# Mutating a nanobody against a Nocardiaceae sensory transduction regulator

The surface covered by this nanobody lay across several strands of its target, a sensory transduction regulator from Nocardiaceae. It combined a hydrophobic patch with an exposed tryptophan and charged residues in nearby strands and loops. All structures here were predicted, and every change in binding came from a computer model's assessment of them, with nothing measured.

Target: MSDAAQTLLARTEAALAPLGAVERADDGSLRFEYSGALCSVSAMTLTDGLDVLALTCVLAWDVPASDAVPQRIATLNADIQFGTVLAVDRGETVDVILRYTFPAGGLDDTALTTMVLLVLSATADARETLA

Starting nanobody: QVQLVESGGGLVQAGGSLRLSCVVSGSIDWNTRMGWYRQAPGKQRELVAAINVLGETRYVDSVKGRFTISKDNAKKTVYLQMNSLKPEDTADYFCNLRNFLPPEPDVWGQGTQVTVSS

A model of the two together, with the target as the first chain:
């Protein structure tokens, strides 16, 4: 991970701190729980001056595989502005995640915090809809 | 690099109880999900119970109220308490580890046999 990506991740960790405990995983990502969702944040520099955050949140796990799951996912994605909902095929079950990647290195701290909270709000709403 | 070792299987009379254990070598982080699966002869492997790092659990309908999954993070061990056993519970039981973030291929143990006699 580049120095710029480490700085962006540290800024993001500070933005998350009021929400609860945040841990650093061995791969350098941030790990936390938000409204019952297991969430991860990573950062990378794509090129000089372009640092991105990637948020991934678990919406549901061990959902029985059925033809209804892709339809529910399509319905969620039609209404979500800050994230994409994906199924992870495990065979007899699927896991459902929300993922969002966005340029963040140039955002001030207020804008960065706002974007992170918008993704987490979408996560909470999507989890409630899937319940 | 993570390895799973199951134990506790055996022969038991219908109505009896067994406790399976699965010892994990490697780290269990808070996005790790552990599960128990079973496979009877001639059948496909099926989920029995699962638990995630937050302690949320899932069970297949046929074992609800009879089986309990739990874990001891200090011992890096996941348990399956099986009560009121029935002959249809006879199977090889496998421990499974799954990471959600990032999604990675499952890790499986070698299994432990449970035989329930009528």
């Amino acid at each position: 991970m580049s120095d710029a990506a480490q700085t962006l991740l540290a800024r993001t960790e500070a933005a998350l701190a009021p929400l609860g405990a945040v841990e650093r995983a061995d791969d350098g990502s941030l790990r936390f729980e938000y409204s019952g969702a297991l969430c991860s944040v990573s950062a990378m520099t794509l090129t000089d001056g372009l640092d991105v955050l990637a948020l991934t949140c678990v919406l549901a796990w061990d959902v029985p595989a059925s033809d209804a799951v892709p339809q529910r996912i399509a319905t969620l994605n039609a209404d979500i502005q800050f994230g994409t909902v994906l199924a992870v095929d495990r065979g007899e079950t699927v896991d459902v995640i929300l993922r969002y990647t966005f340029p963040a290195g140039g955002l001030d701290d207020t804008a960065l915090t706002t974007m992170v909270l918008l993704v987490l709000s979408a996560t909470a709403d999507a989890r409630e809809t899937l319940a | 690099q993570v390895q799973l070792v199951e134990s506790g299987g055996g022969l038991v009379q219908a109505g009896g109880s067994l406790r399976l254990s699965c010892v994990v070598s490697g780290s269990i982080d808070w996005n790790t999900r552990m599960g128990w699966y079973r496979q009877a002869p001639g059948k496909q492997r099926e989920l029995v119970a699962a638990i995630n790092v937050l302690g949320e659990t899932r069970y297949v309908d046929s074992v609800k109220g009879r089986f309990t999954i739990s874990k001891d993070n200090a011992k890096k061990t996941v348990y399956l308490q099986m009560n009121s056993l029935k002959p249809e519970d006879t199977a090889d039981y496998f421990c499974n580890l799954r990471n959600f973030l990032p999604p990675e291929p499952d890790v499986w143990g070698q299994g432990t046999q449970v035989t329930v006699s009528s």

Numbering runs sequentially along each chain, without an antibody scheme. At the start, the binder's CDR3 rested on the target's L38, T56, V58 and W61 and formed salt bridges to its D62 and R90. CDR2 also lay against the target's L38 and W61, while CDR1 reached its R31, F32, W61 and D62.

## N99->Y

N99->Y in CDR3 was predicted to be advantageous and became the running best. Both residues hydrogen-bonded to the target's R90 through the backbone, so direct contacts did not explain the gain. Tyrosine may have acted through loop shape, since the binder's N31 gained a hydrogen bond to target S40 and its P102 met target V88.

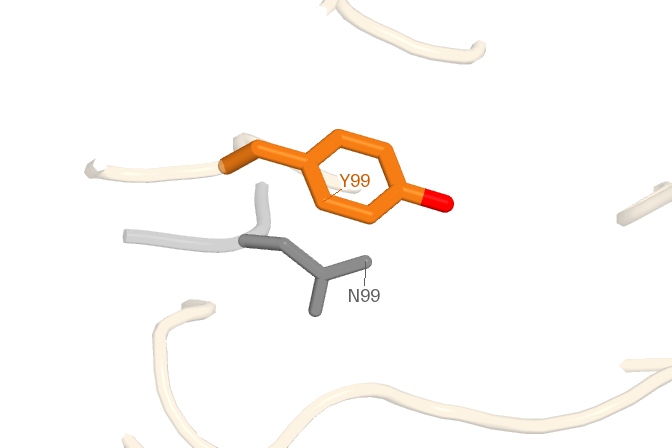
Close-up of N99->Y, with the old side chain gray and the new one orange; target residues, blue in these close-ups, are too distant to appear here. In every panel, a dashed line is a polar contact in that particular model; the text goes by what most predictions agree on, which may be fewer bonds.

## D29->E + R98->W

The model rated D29->E + R98->W severely damaging, and no reliable pose emerged. In CDR1, D29 had only grazed the target's R31, whereas R98 in CDR3 had formed a salt bridge with target D62 and leaned against target R90. Tryptophan cannot make that bridge, a plausible cause, though the mutations were not separated.

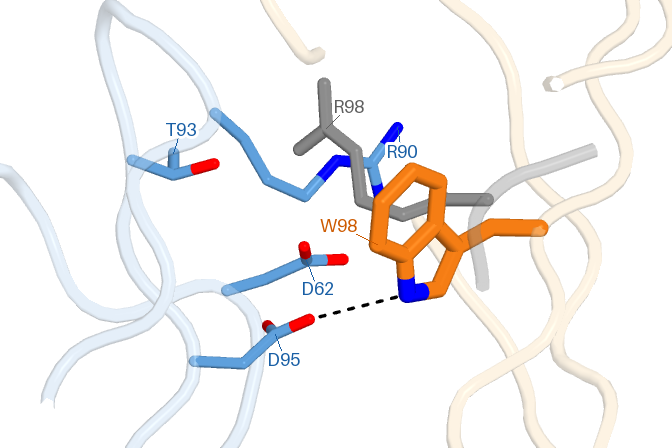
R98->W beside target D62, R90, T93 and D95.

## R98->K + F100->Y

Two conservative CDR3 mutations, R98->K + F100->Y, were predicted to be strongly damaging. Lysine kept the charge but hardly reached the target's D62. Tyrosine retained the phenylalanine's contacts with target V58 and W61, lost target D95, and added target L38 and a backbone hydrogen bond to target R90. Either the lost bridge or the extra hydroxyl could have been responsible.

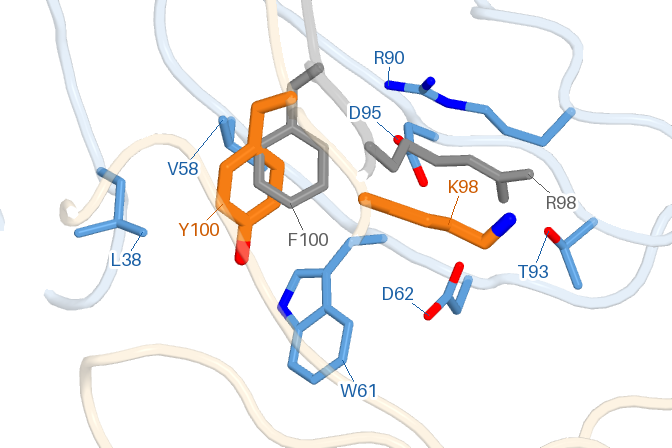
R98->K + F100->Y among target L38, V58, W61, D62, R90 and D95.

## Y99->V

For Y99->V in CDR3, the prediction was heavily damaging. The backbone hydrogen bond to target R90 disappeared and the pose shifted, parting the binder's L54 from target L38 and its R58 from target W61. Unlike asparagine and tyrosine, valine branches next to the backbone, which may have disfavored the loop's conformation.

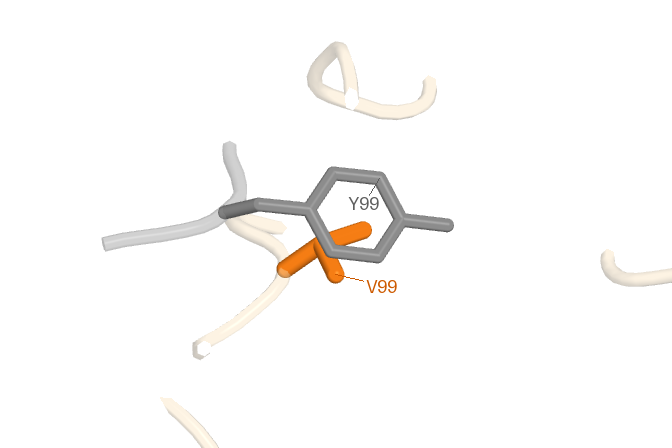
Y99->V, with no target residue near enough to draw.

## A50->H + F100->M

A50->H + F100->M also came out as severely damaging, leaving the model unable to place the binder with confidence. A50 in CDR2 had skimmed the target's W61 and D62, and F100 in CDR3 had nestled against its V58, W61 and D95. Histidine may have crowded the interface, or flexible methionine may have replaced a flat ring poorly.

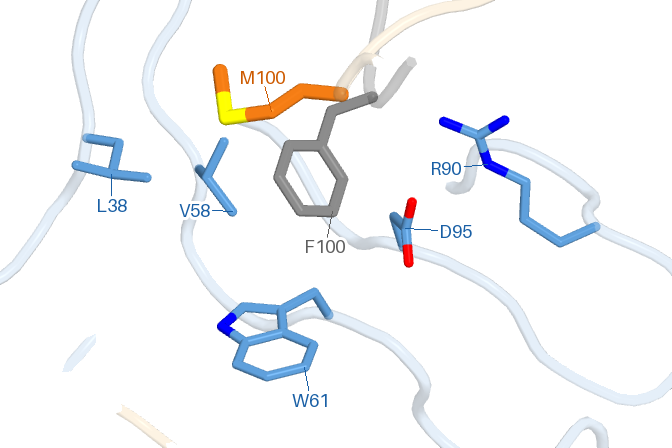
F100->M near target L38, V58, W61, R90 and D95.

## R98->D

On its own, R98->D was predicted to be severely damaging, again without a dependable pose. Reversing this CDR3 charge might have eased repulsion from the target's R90, but it replaced the partner of target D62 with another acid. The salt bridge apparently mattered more.

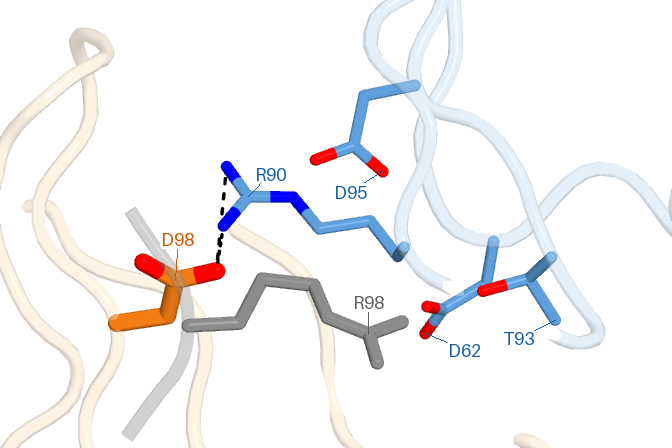
R98->D beside target D62, R90, T93 and D95.

## F100->N

The computed effect of F100->N in CDR3 was strongly damaging. Asparagine only brushed the target's L38, V58, W61 and R90, and the binder's W30 and L54 lost contact with target F32 and L38, respectively. A small polar amide probably could not cover the hydrophobic surface as the ring had.

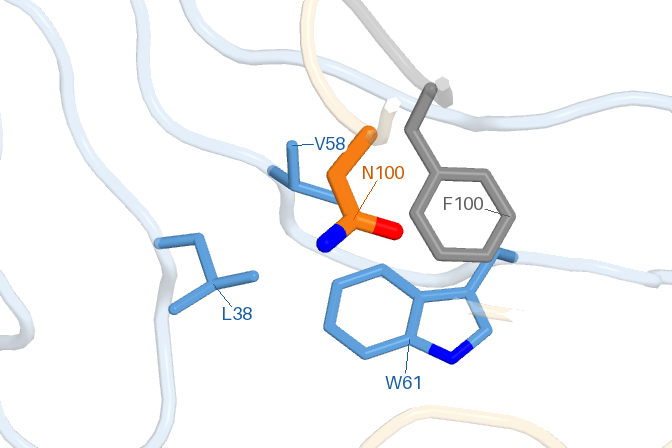
F100->N with target L38, V58 and W61, the old binder laid onto the new pose.

## L101->F

L101->F in CDR3 was predicted to be advantageous, replacing the running best. Leucine had been touching only the target's T56, while phenylalanine spanned its S40, T56 and V58. Broader coverage of the strands seemingly outweighed the losses, which included the hydrogen bond from binder N31 to target S40 and the salt bridge from binder D106 to target R90.

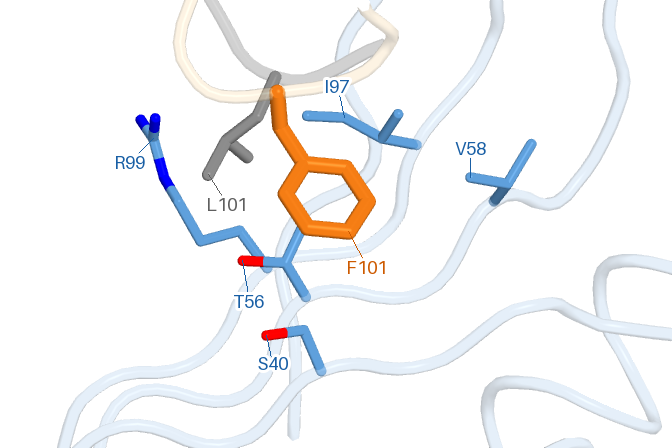
L101->F over target S40, T56, V58 and I97.

## N52->F + R98->Y

Together, N52->F + R98->Y were computed to be severely damaging and yielded no trustworthy pose. N52 in CDR2 had fitted against the target's L38 and W61, where a ring may have been too bulky. Tyrosine in CDR3 also removed the bridge to target D62, so neither mutation could be singled out.

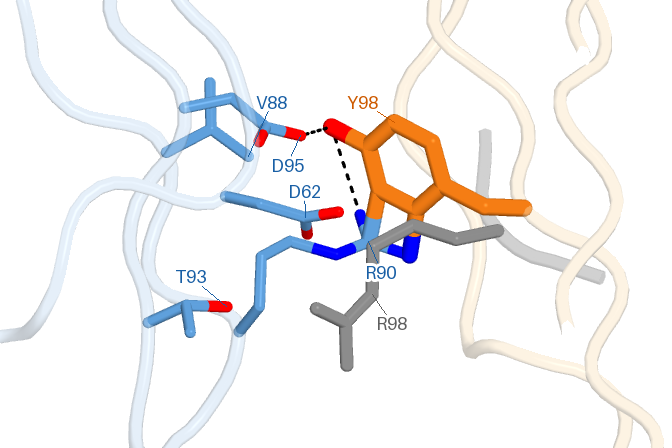
R98->Y near target D62, V88, R90 and D95.

## I28->V + W30->I + P102->T

The prediction for I28->V + W30->I + P102->T was advantageous, and all three were carried forward. In CDR1, position 28 made no lasting contact either way, and isoleucine preserved the tryptophan's contacts with target R31, F32 and L38. In CDR3, threonine lightly touched target D27 and R31, where proline had no stable partner. The binder's F100 and F101 both gained target L38 as its V53 lost it. The loops may have seated better, but no single mutation could be credited.

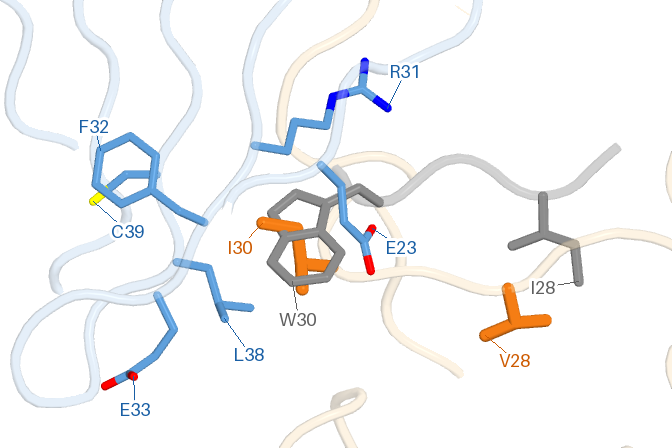
I28->V + W30->I with target E23, R31, F32 and L38.

## E104->L

E104->L in CDR3 was predicted to be damaging. Neither side chain held a persistent target contact, and the binder's F101 even gained one with target R31. The contacts left this result unexplained.

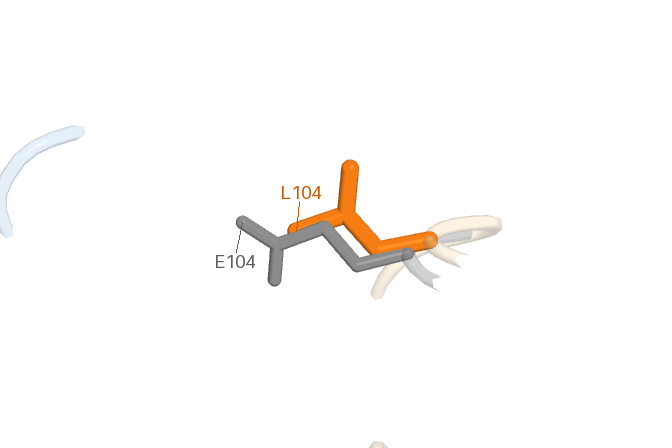
E104->L, with no target residue close enough to appear.

## R58->Y + F101->S

The model found R58->Y + F101->S strongly damaging. In CDR2, tyrosine stayed against the target's W61 and D62 but lacked arginine's hydrogen bond to the W61 backbone. In CDR3, phenylalanine had covered target L38, C39, S40, T56 and V58, of which serine kept only T56. Both losses could have contributed.

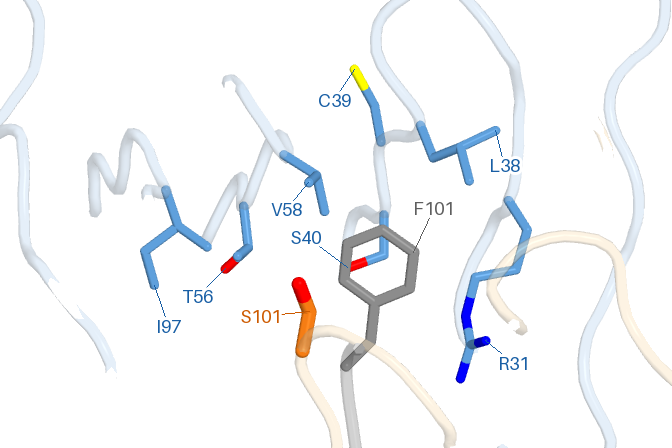
F101->S near target L38, C39, S40, T56 and V58.

## F101->D

F101->D was likewise predicted to be heavily damaging. Aspartate formed a salt bridge with the target's R31 but gave up all of this CDR3 ring's packing. As leucine and serine had also suggested, the position seemed to reward a broad nonpolar side chain, and an ion pair was a poor substitute.

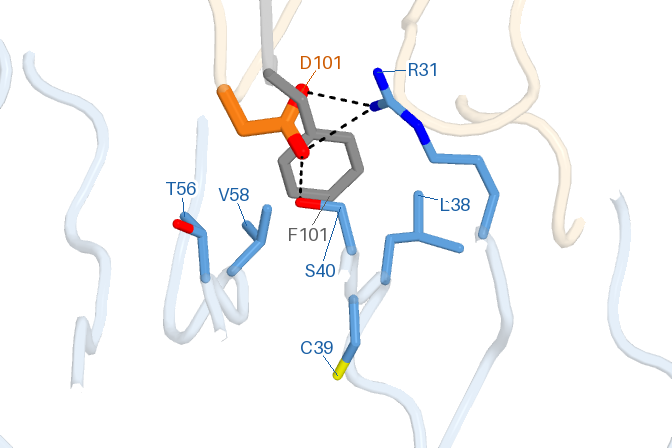
F101->D with target R31, L38, S40, T56 and V58.

## I30->M + L54->D

A strongly damaging prediction followed I30->M + L54->D. In CDR1, methionine did not maintain isoleucine's contacts with target R31, F32 and L38. In CDR2, aspartate still touched target L38 but put a negative charge beside target E33, against which leucine had rested. Lost packing and repulsion were both plausible causes.

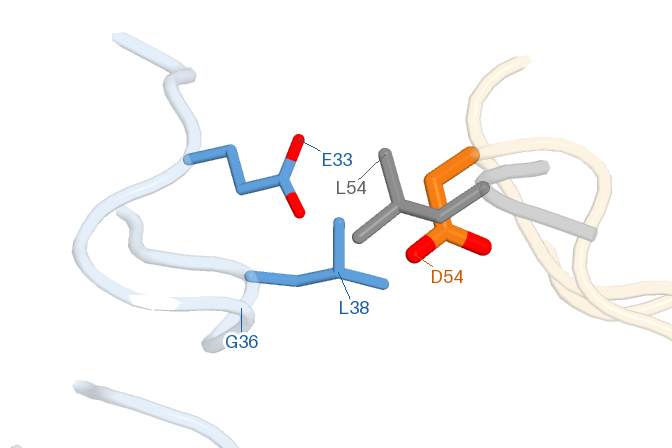
L54->D beside target E33, G36 and L38.

## E56->W

E56->W in CDR2 was computed to be damaging. Glutamate had formed a salt bridge with the target's R127, whereas tryptophan lay against target G36 and R127. This edge of the site may have suited an acid better than a bulky ring.

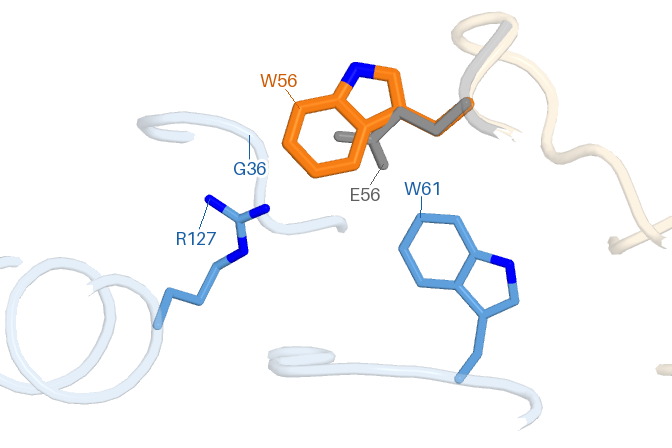
E56->W near target G36, W61 and R127.

## N31->G + E56->D

N31->G + E56->D was predicted to be advantageous and became the running best. Glycine in CDR1 kept only a trace of asparagine's contact with target R31. Aspartate in CDR2 gave up the bridge to target R127 and just grazed target G36 and W61. Meanwhile, the binder's V53 regained target L38 and its F101 reached target R31. The smaller residues may have let their neighbors settle, though their separate effects were unknown.

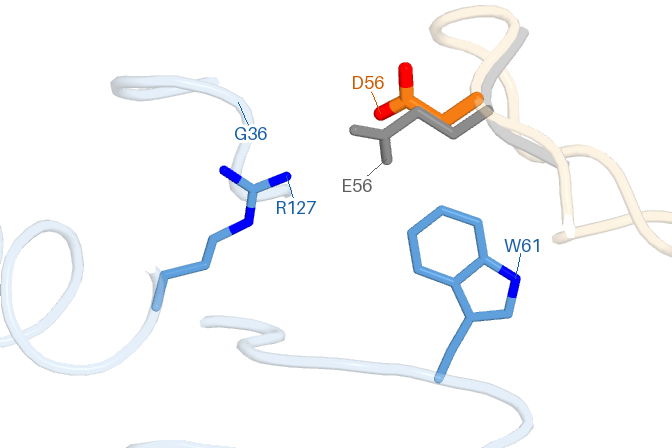
E56->D near target G36, W61 and R127.

## The final design and the target's preferences

The best design overall carried I28->V + W30->I + N31->G + E56->D + N99->Y + L101->F + P102->T. It was predicted to bind far better than the starting nanobody, with a confidently modelled interface.

Final nanobody: QVQLVESGGGLVQAGGSLRLSCVVSGSVDIGTRMGWYRQAPGKQRELVAAINVLGDTRYVDSVKGRFTISKDNAKKTVYLQMNSLKPEDTADYFCNLRYFFTPEPDVWGQGTQVTVSS

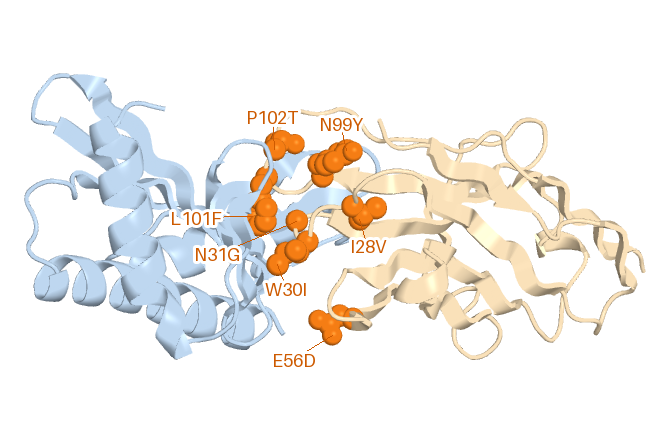
The final complex, target pale blue and binder pale orange, with side chains that differ from the start as orange spheres.

The predictions favored phenylalanines at binder positions 100 and 101, together covering the target's L38, S40, T56, V58 and W61. They favored arginine at binder 98, paired with target D62, and tyrosine at 99, preserving a backbone hydrogen bond to target R90. Around this core, the binder's I30, V53 and L54 supplied nonpolar contacts, while its R33 and R58 engaged the target's W61 and D62 loop. Preferences at those outer positions were less certain, as none was changed alone.

The predictions argued against small polar residues at binder 100 or 101, an acid at 98, valine at 99, tryptophan at 56 and leucine at 104. Every variant that replaced the binder's R98 fared far worse, whereas its salt bridges to target R127 and R90, from E56 and D106, appeared expendable.